# Fitting a nanobody to the helix and strand of a DUF4242 protein

How does a binder grip a surface that is both charged and greasy? On this DUF4242 domain-containing protein from Cyanobacteriota, helical glutamates, lysines and an aspartate lie among hydrophobic side chains, beside a strand bearing a tryptophan. Burying the nonpolar parts can pay, but stripping water from a charge is costly unless it finds a partner.

The target sequence: MVHVVIEATYNPPLNDETMEALEKKITPCLKARNLIWIRSLISRDGRRSVCEYKAADTETVREVYRQIGINVKSAWVAEIVSPD

The starting nanobody (VHH): QVQLVESGGGSVQAGGSLRLSCAASGSVSEIYAMGWFRQAPGKEREGVAALNVRSGSTYYANSVKGRFTVSLDNAKNTVYLQMNSLKPEDTALYYCAASTTVVFRLLRPKKYEYWGQGTQVTVSA

Backbone model:
């Protein structure tokens, strides 16, 4: 399993209702592919996200986003570097 | 179906500590998120601390950061809330909650399907 970072865009912007719909749509997709959602950063205007997953590869995460209809800007394997 | 049973509440003086426990049973393999919520008299229920059961990621309300720690014992299907440096403002009925759906905003009570009966925490000055 590798750490995958995926950047996505939203038009119209995310709000509470569309977030709730995504929660429902993504749950079976993550379960089916054994993806582990780690965290997400969402822009204050709701137009962009950067999300982190543990996954087999970037294509596995891209397949989920394609299936649920999220526009992907980039996806790449990352190494974590953080403060102590 | 998921059942949740809280324990560990009680009365303490300010500066004291308590450890809350929440044992989950039933369809525990379906759980994605577990968390602690609290409600003081006359106030809305608010998120305190929660975790993503799959990733182990934790989230805390700003008012409890550095004082409270949420943790999970997978073998016992039990989530804990270690509450240190307690203040009178922490006095509330504390609830354990669980969701079988991915929860993006872990501290939002609306996202949780299953709830315990609550355990009272009282912090005197």
């Amino acid at each position: 399993m590798v750490h995958v970072v995926i950047e996505a865009t939203y038009n119209p912007p995310l709000n509470d209702e569309t977030m709730e719909a995504l929660e429902k749509k993504i749950t079976p997709c993550l379960k089916a592919r054994n993806l582990i959602w780690i965290r997400s950063l969402i822009s204050r205007d709701g137009r962009r996200s950067v999300c982190e997953y543990k996954a087999a590869d970037t294509e596995t995460v891209r397949e989920v986003y394609r299936q649920i209809g999220i526009n992907v800007k980039s996806a790449w394997v990352a190494e974590i570097v953080s403060p102590d | 179906q998921v059942q949740l049973v809280e324990s560990g509440g009680g009365s303490v003086q300010a500066g004291g500590s308590l450890r809350l426990s929440c044992a989950a049973s039933g369809s525990v393999s379906e759980i994605y998120a577990m968390g602690w919520f609290r409600q003081a008299p006359g106030k809305e229920r608010e998120g305190v601390a929660a975790l993503n059961v799959r990733s182990g990621s934790t989230y805390y309300a700003n008012s409890v950061k550095g004082r409270f720690t949420v943790s999970l014992d997978n073998a016992k299907n039990t989530v804990y809330l270690q509450m240190n440096s307690l203040k009178p403002e922490d006095t509330a009925l504390y609830y354990c909650a669980a969701s079988t759906t991915v929860v993006f905003r872990l501290l939002r009570p609306k996202k949780y399907e299953y709830w315990g009966q609550g355990t009272q925490v009282t912090v005197s000055a």

All structures and effects here came from computation, with nothing measured in the lab. Residues are numbered sequentially along each chain, without an antibody numbering scheme. Each design was compared with the parent sequence, meaning the best one up to that point, and every swap was in the binder.

## 1. Phe104→Trp

Phe104→Trp brought a large predicted loss. In the parent, this CDR3 ring nestled against the target's Met19, Leu22, Glu23, Ile26 and Trp37, while its backbone hydrogen-bonded to Glu23. The variant could not be placed reliably, but tryptophan may have been too bulky for this spot between helix and strand.

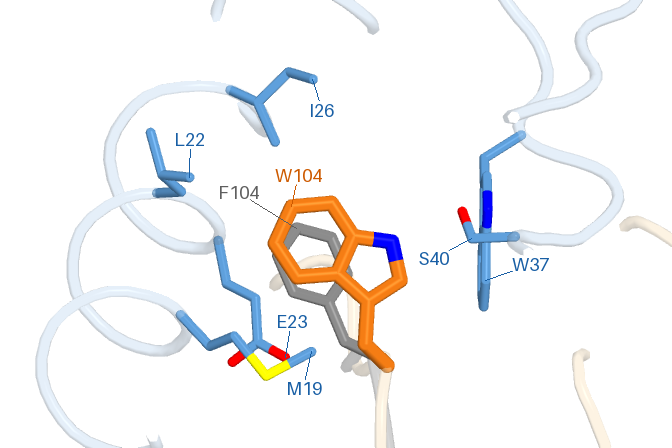
Phe104→Trp near target Met19, Leu22, Glu23, Ile26 and Trp37, with the old side chain gray, the new one orange and target residues blue. These views use one predicted model apiece and draw its polar contacts as dashes; only those that persist from model to model count as bonds in the text.

## 2. Val102→Tyr

With Val102→Tyr, predicted affinity fell. The CDR3 valine had rested on the target's Ile26, Thr27 and Trp37, with a backbone hydrogen bond to Thr27. No dependable pose emerged for tyrosine, whose long, rigid side chain perhaps could not fit the same space.

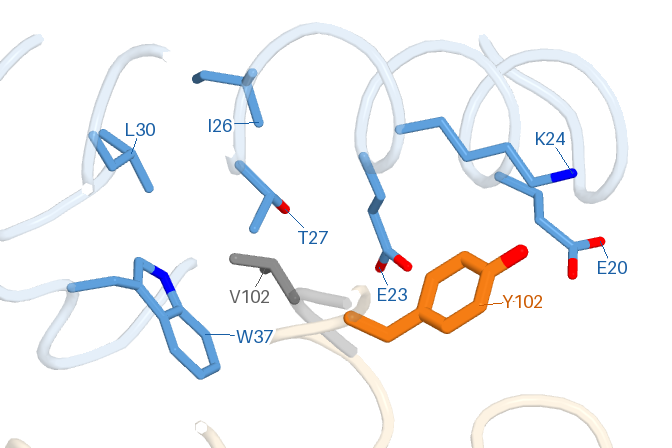
Val102→Tyr beside target Ile26, Thr27, Leu30 and Trp37.

## 3. Glu30→Tyr

Glu30→Tyr was predicted to destabilize the complex. This CDR1 glutamate had formed a salt bridge with the target's Lys31. Losing its negative charge was a plausible cause, though the variant's pose was too uncertain to confirm it.

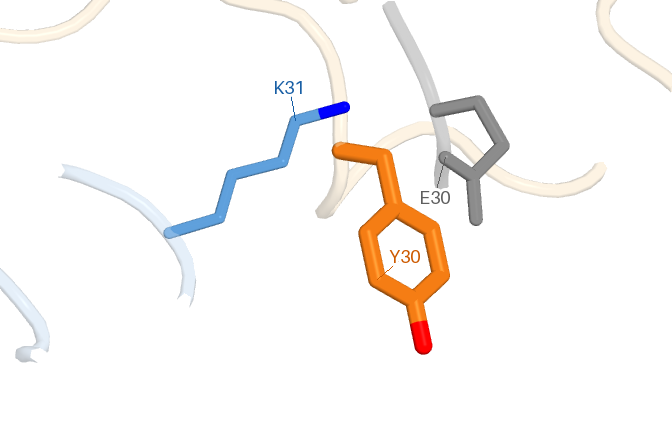
Glu30→Tyr next to target Lys31.

## 4. Val103→Tyr

The modelled interaction got much weaker with Val103→Tyr. The valine, in CDR3, had only grazed the target's Glu23 and Trp37, so lost contacts hardly explained the drop. The variant had no convincing placement; a large ring may have disturbed the loop carrying Val102 and Phe104.

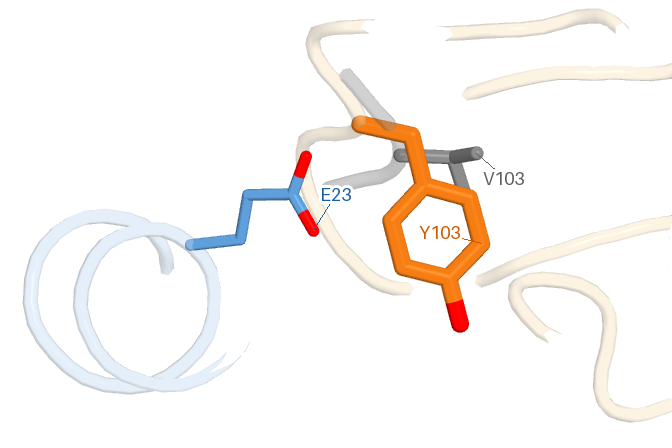
Val103→Tyr near target Glu23.

## 5. Ser55→Thr

Ser55→Thr gave a predicted loss. The CDR2 serine had lain against Ile38 on the target's strand. Threonine adds just a methyl group, yet the pose became uncertain. Branching next to the backbone might have been awkward here, but the contacts offered no clear answer.

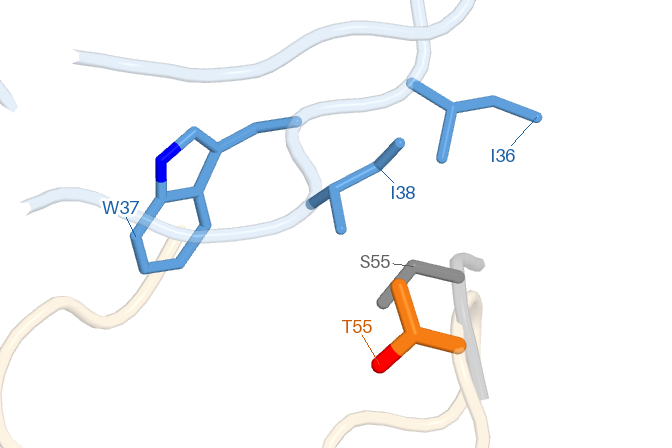
Ser55→Thr alongside target Ile36, Trp37 and Ile38.

## 6. Lys111→Arg

Predicted affinity rose with Lys111→Arg. The CDR3 lysine had formed salt bridges with the target's Glu20 and Glu23 and leaned on Glu23. Arginine kept those bridges and leaned on Glu20 instead. Its broad, flat guanidinium group may have engaged the carboxylates better, and this design became the parent sequence.

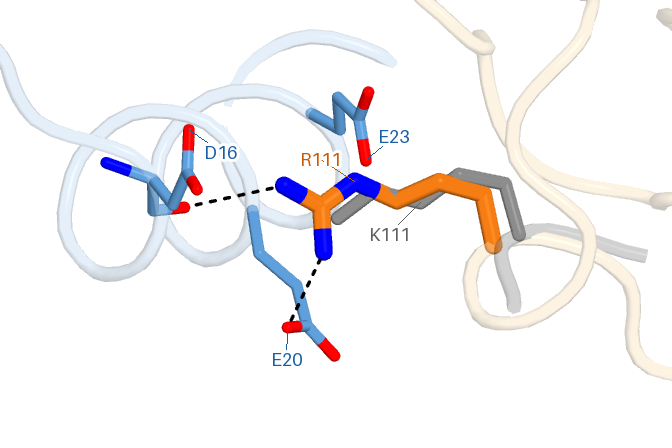
Lys111→Arg with target Asp16, Glu20 and Glu23.

## 7. Phe104→Val

Phe104→Val weakened the modelled interaction. Valine preserved the backbone hydrogen bond to the target's Glu23 and still touched Met19 and Glu23, but no longer reached Leu22 or Trp37. The binder's Asn52 and Leu106 gained contact with Trp37, apparently without making up for the missing ring.

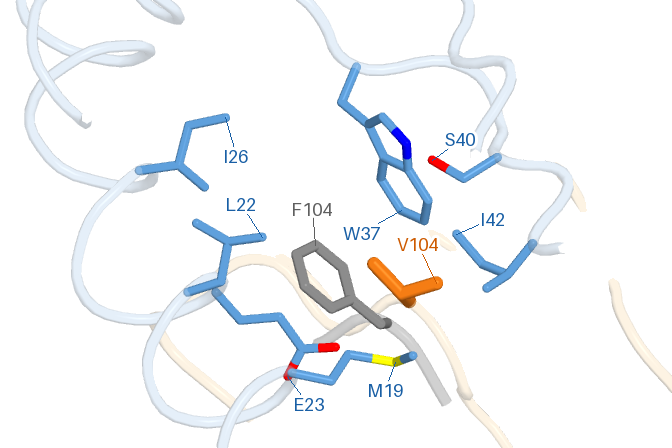
Phe104→Val among target Met19, Leu22, Glu23, Ile26 and Trp37.

## 8. Glu30→Tyr, Thr101→Ser and Arg111→Lys

Together, Glu30→Tyr, Thr101→Ser and Arg111→Lys produced a large predicted loss. They removed the charge facing the target's Lys31, trimmed a CDR3 residue that skimmed Glu23 and Thr27, and undid the arginine swap. The pose was unreliable. Tyr30 and Lys111 had each fared worse in single comparisons, so the serine's share remained unknown.

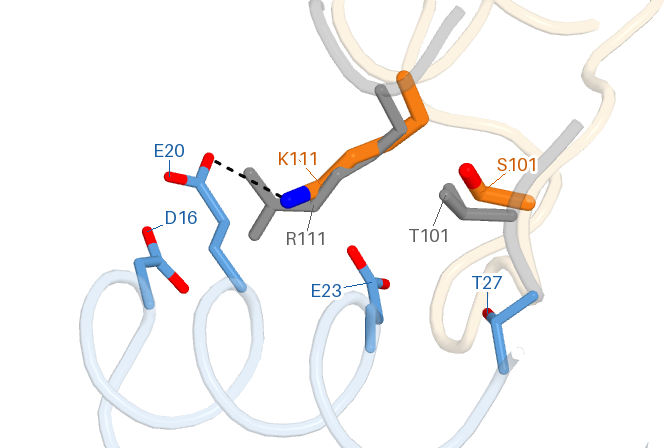
Arg111→Lys and Thr101→Ser near target Asp16, Glu20, Glu23 and Thr27.

## 9. Val102→Leu, Arg108→Tyr and Arg111→Tyr

Predicted affinity fell sharply when Val102→Leu, Arg108→Tyr and Arg111→Tyr were combined. Leu102 kept the backbone hydrogen bond to the target's Thr27 and the contact with Trp37, but no longer nestled against Thr27. In CDR3, Tyr108 gave up the salt bridge to Asp16 and found no lasting partner, while Tyr111 touched Glu20 but could not pair with the glutamates' charges. Removing positive charge opposite an acidic patch probably hurt, although no swap was isolated.

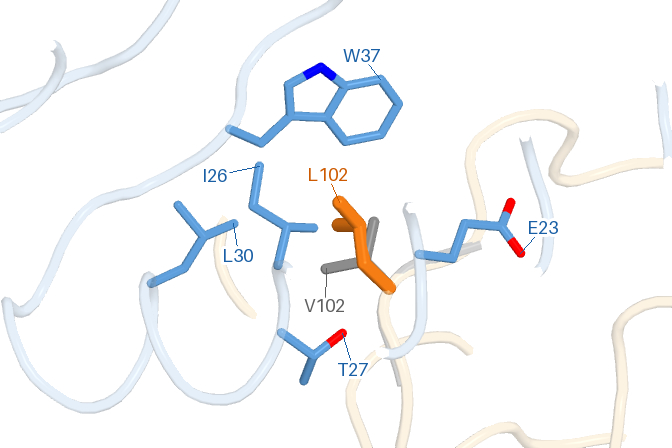
Val102→Leu beside target Ile26, Thr27, Leu30 and Trp37.

## 10. Arg54→Tyr

Arg54→Tyr led to a predicted loss. The CDR2 arginine had brushed the target's Lys31 and Ile36; tyrosine brushed only Ile36, while the binder's Val102 picked up contact with Ile26. These marginal changes did not explain the outcome.

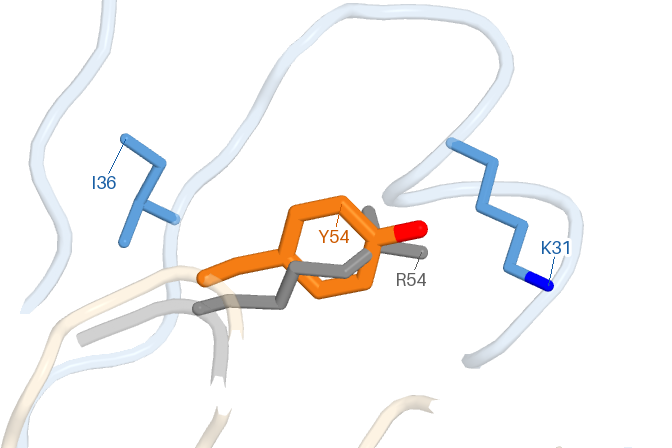
Arg54→Tyr near target Lys31 and Ile36.

## 11. Val103→Arg

Val103→Arg was predicted to destabilize the complex severely. The valine had little contact with the target's Glu23 and Trp37, and the variant yielded no trustworthy pose. With tyrosine and arginine both faring badly, the simplest inference was that this part of the loop favored a compact side chain.

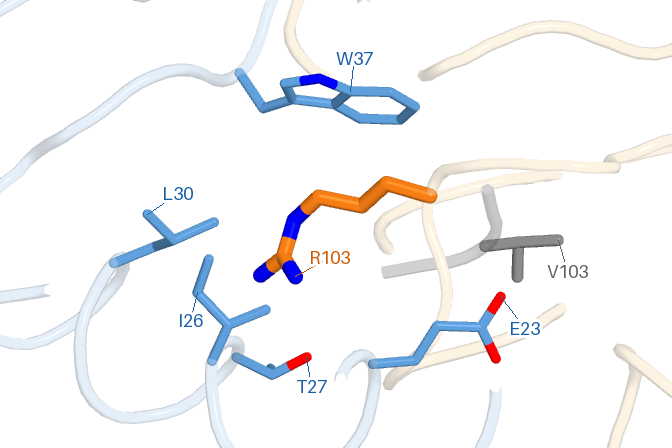
Val103→Arg laid onto the earlier design's pose, near target Glu23, Ile26, Thr27, Leu30 and Trp37.

## 12. Tyr32→Phe, Val102→Leu and Arg108→Ile

The combination of Tyr32→Phe, Val102→Leu and Arg108→Ile made the modelled interaction stronger. In CDR1, Phe32 retained tyrosine's contacts with the target's Thr27 and Lys31 and added Leu30. Leu102 also reached Leu30, easing off Thr27 while keeping its backbone hydrogen bond there and its contact with Trp37. Ile108 lost the Asp16 salt bridge and made no persistent contact. Elsewhere, the binder's Thr101 settled against Glu23 and Lys24, and its Arg105 slipped off Met19.

Better burial of Leu30 may have driven the gain, but no single swap could be credited. All three entered the parent sequence. Design 9 had also carried Leu102 and lacked Arg108, which cast suspicion on its tyrosines, especially Tyr111.

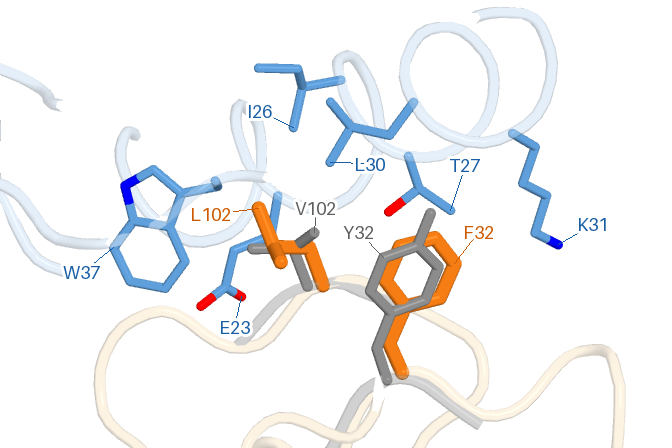
Val102→Leu and Tyr32→Phe around target Thr27, Leu30, Lys31 and Trp37.

## 13. Ser55→Tyr

Ser55→Tyr delivered a predicted gain. In this parent, serine only skimmed the target's Ile36, Trp37 and Ile38. Tyrosine lay against Ile36, Ile38 and Lys54, and the binder's Asn52 regained its hydrogen bond to the backbone of Trp37. The ring presumably covered nonpolar strand surface beyond the reach of serine or threonine. Tyr55 was carried forward.

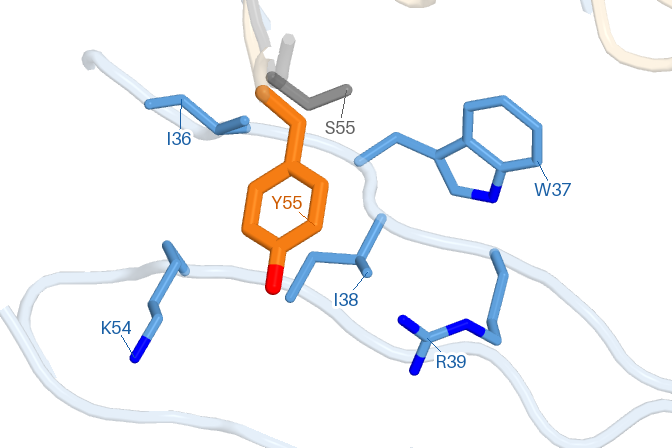
Ser55→Tyr with target Ile36, Trp37, Ile38 and Lys54.

## 14. Leu102→Ser

The modelled interaction became far weaker with Leu102→Ser. Leucine had covered the target's Leu30 and Trp37, and serine left the pose unresolved. Serine could in principle keep the backbone hydrogen bond to Thr27, so the missing hydrophobic bulk was the likelier cause. Taken with the tyrosine result, this suggested a preference for a medium-sized aliphatic residue.

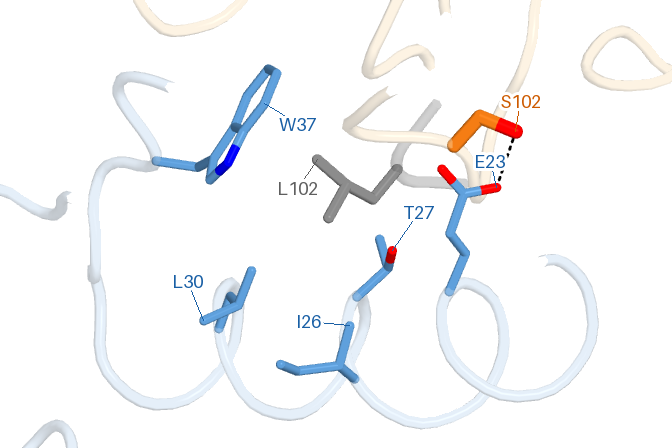
Leu102→Ser near target Ile26, Thr27, Leu30 and Trp37.

## 15. Phe104→Asn

Phe104→Asn sent predicted affinity steeply down. A small polar amide replaced the ring that had met the target's Met19, Leu22, Glu23 and Trp37, and no reliable pose remained. Alongside the tryptophan and valine results, this implied that both size and hydrophobicity mattered here.

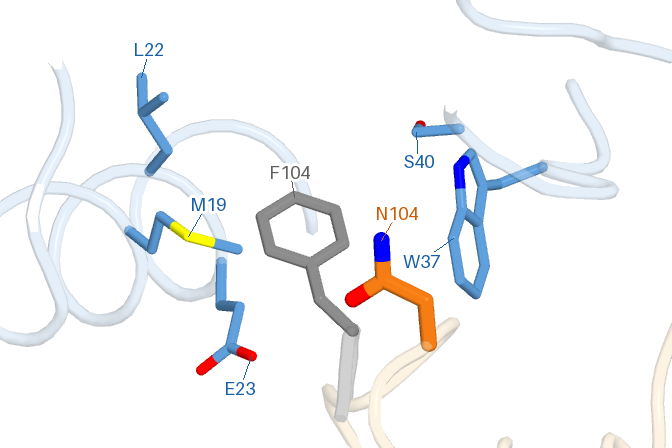
Phe104→Asn laid onto the earlier design's pose, among target Met19, Leu22, Glu23 and Trp37.

## 16. Thr101→Leu

Thr101→Leu left predicted affinity essentially unchanged. Threonine had touched the target's Glu23 and Lys24, whereas leucine touched Lys24 and Thr27. Trading one polar neighbor for another seemed to offer little, and the parent kept its threonine.

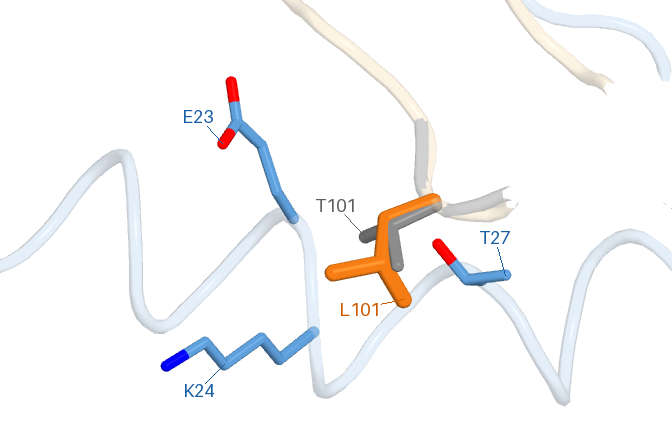
Thr101→Leu beside target Glu23, Lys24 and Thr27.

## The resulting nanobody

Design 13 was the best overall, carrying Tyr32→Phe, Ser55→Tyr, Val102→Leu, Arg108→Ile and Lys111→Arg. Its interface was modelled with confidence, and its predicted gain over the start was large.

The final sequence: QVQLVESGGGSVQAGGSLRLSCAASGSVSEIFAMGWFRQAPGKEREGVAALNVRYGSTYYANSVKGRFTVSLDNAKNTVYLQMNSLKPEDTALYYCAASTTLVFRLLIPKRYEYWGQGTQVTVSA

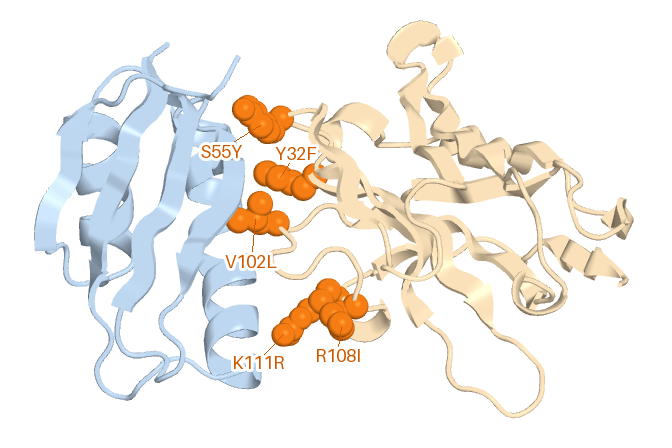
The whole final complex, with the target pale blue, the binder pale orange and side chains that differ from the start as orange spheres.

## What this target wants

The predictions favored a hydrophobic center supplied by CDR3: phenylalanine at binder position 104 against the target's Met19, Leu22 and Trp37, and an aliphatic residue at 102 over Trp37, each with a backbone hydrogen bond to the helix. Leu102 and Phe32 covered the target's Leu30, though their benefit appeared only in a combined design. From CDR2, the models preferred tyrosine at 55 across the target's Ile36, Ile38 and Lys54, with the binder's Asn52 bonded to the strand backbone.

Around that center, the predictions favored complementary charges. The binder's Glu30 faced Lys31, its Arg105 faced Asp16, and its Lys110 and Arg111 faced Glu20, with arginine preferred to lysine at 111. Arg108 could be given up, at least alongside other swaps, and position 101 accepted threonine or leucine.

The models argued against replacing Phe104 with something larger, smaller or polar, putting tyrosine or serine at 102, or enlarging Val103, despite its slight contact with the target. They also disfavored threonine at 55 and tyrosine in place of the binder's Glu30 or Arg54.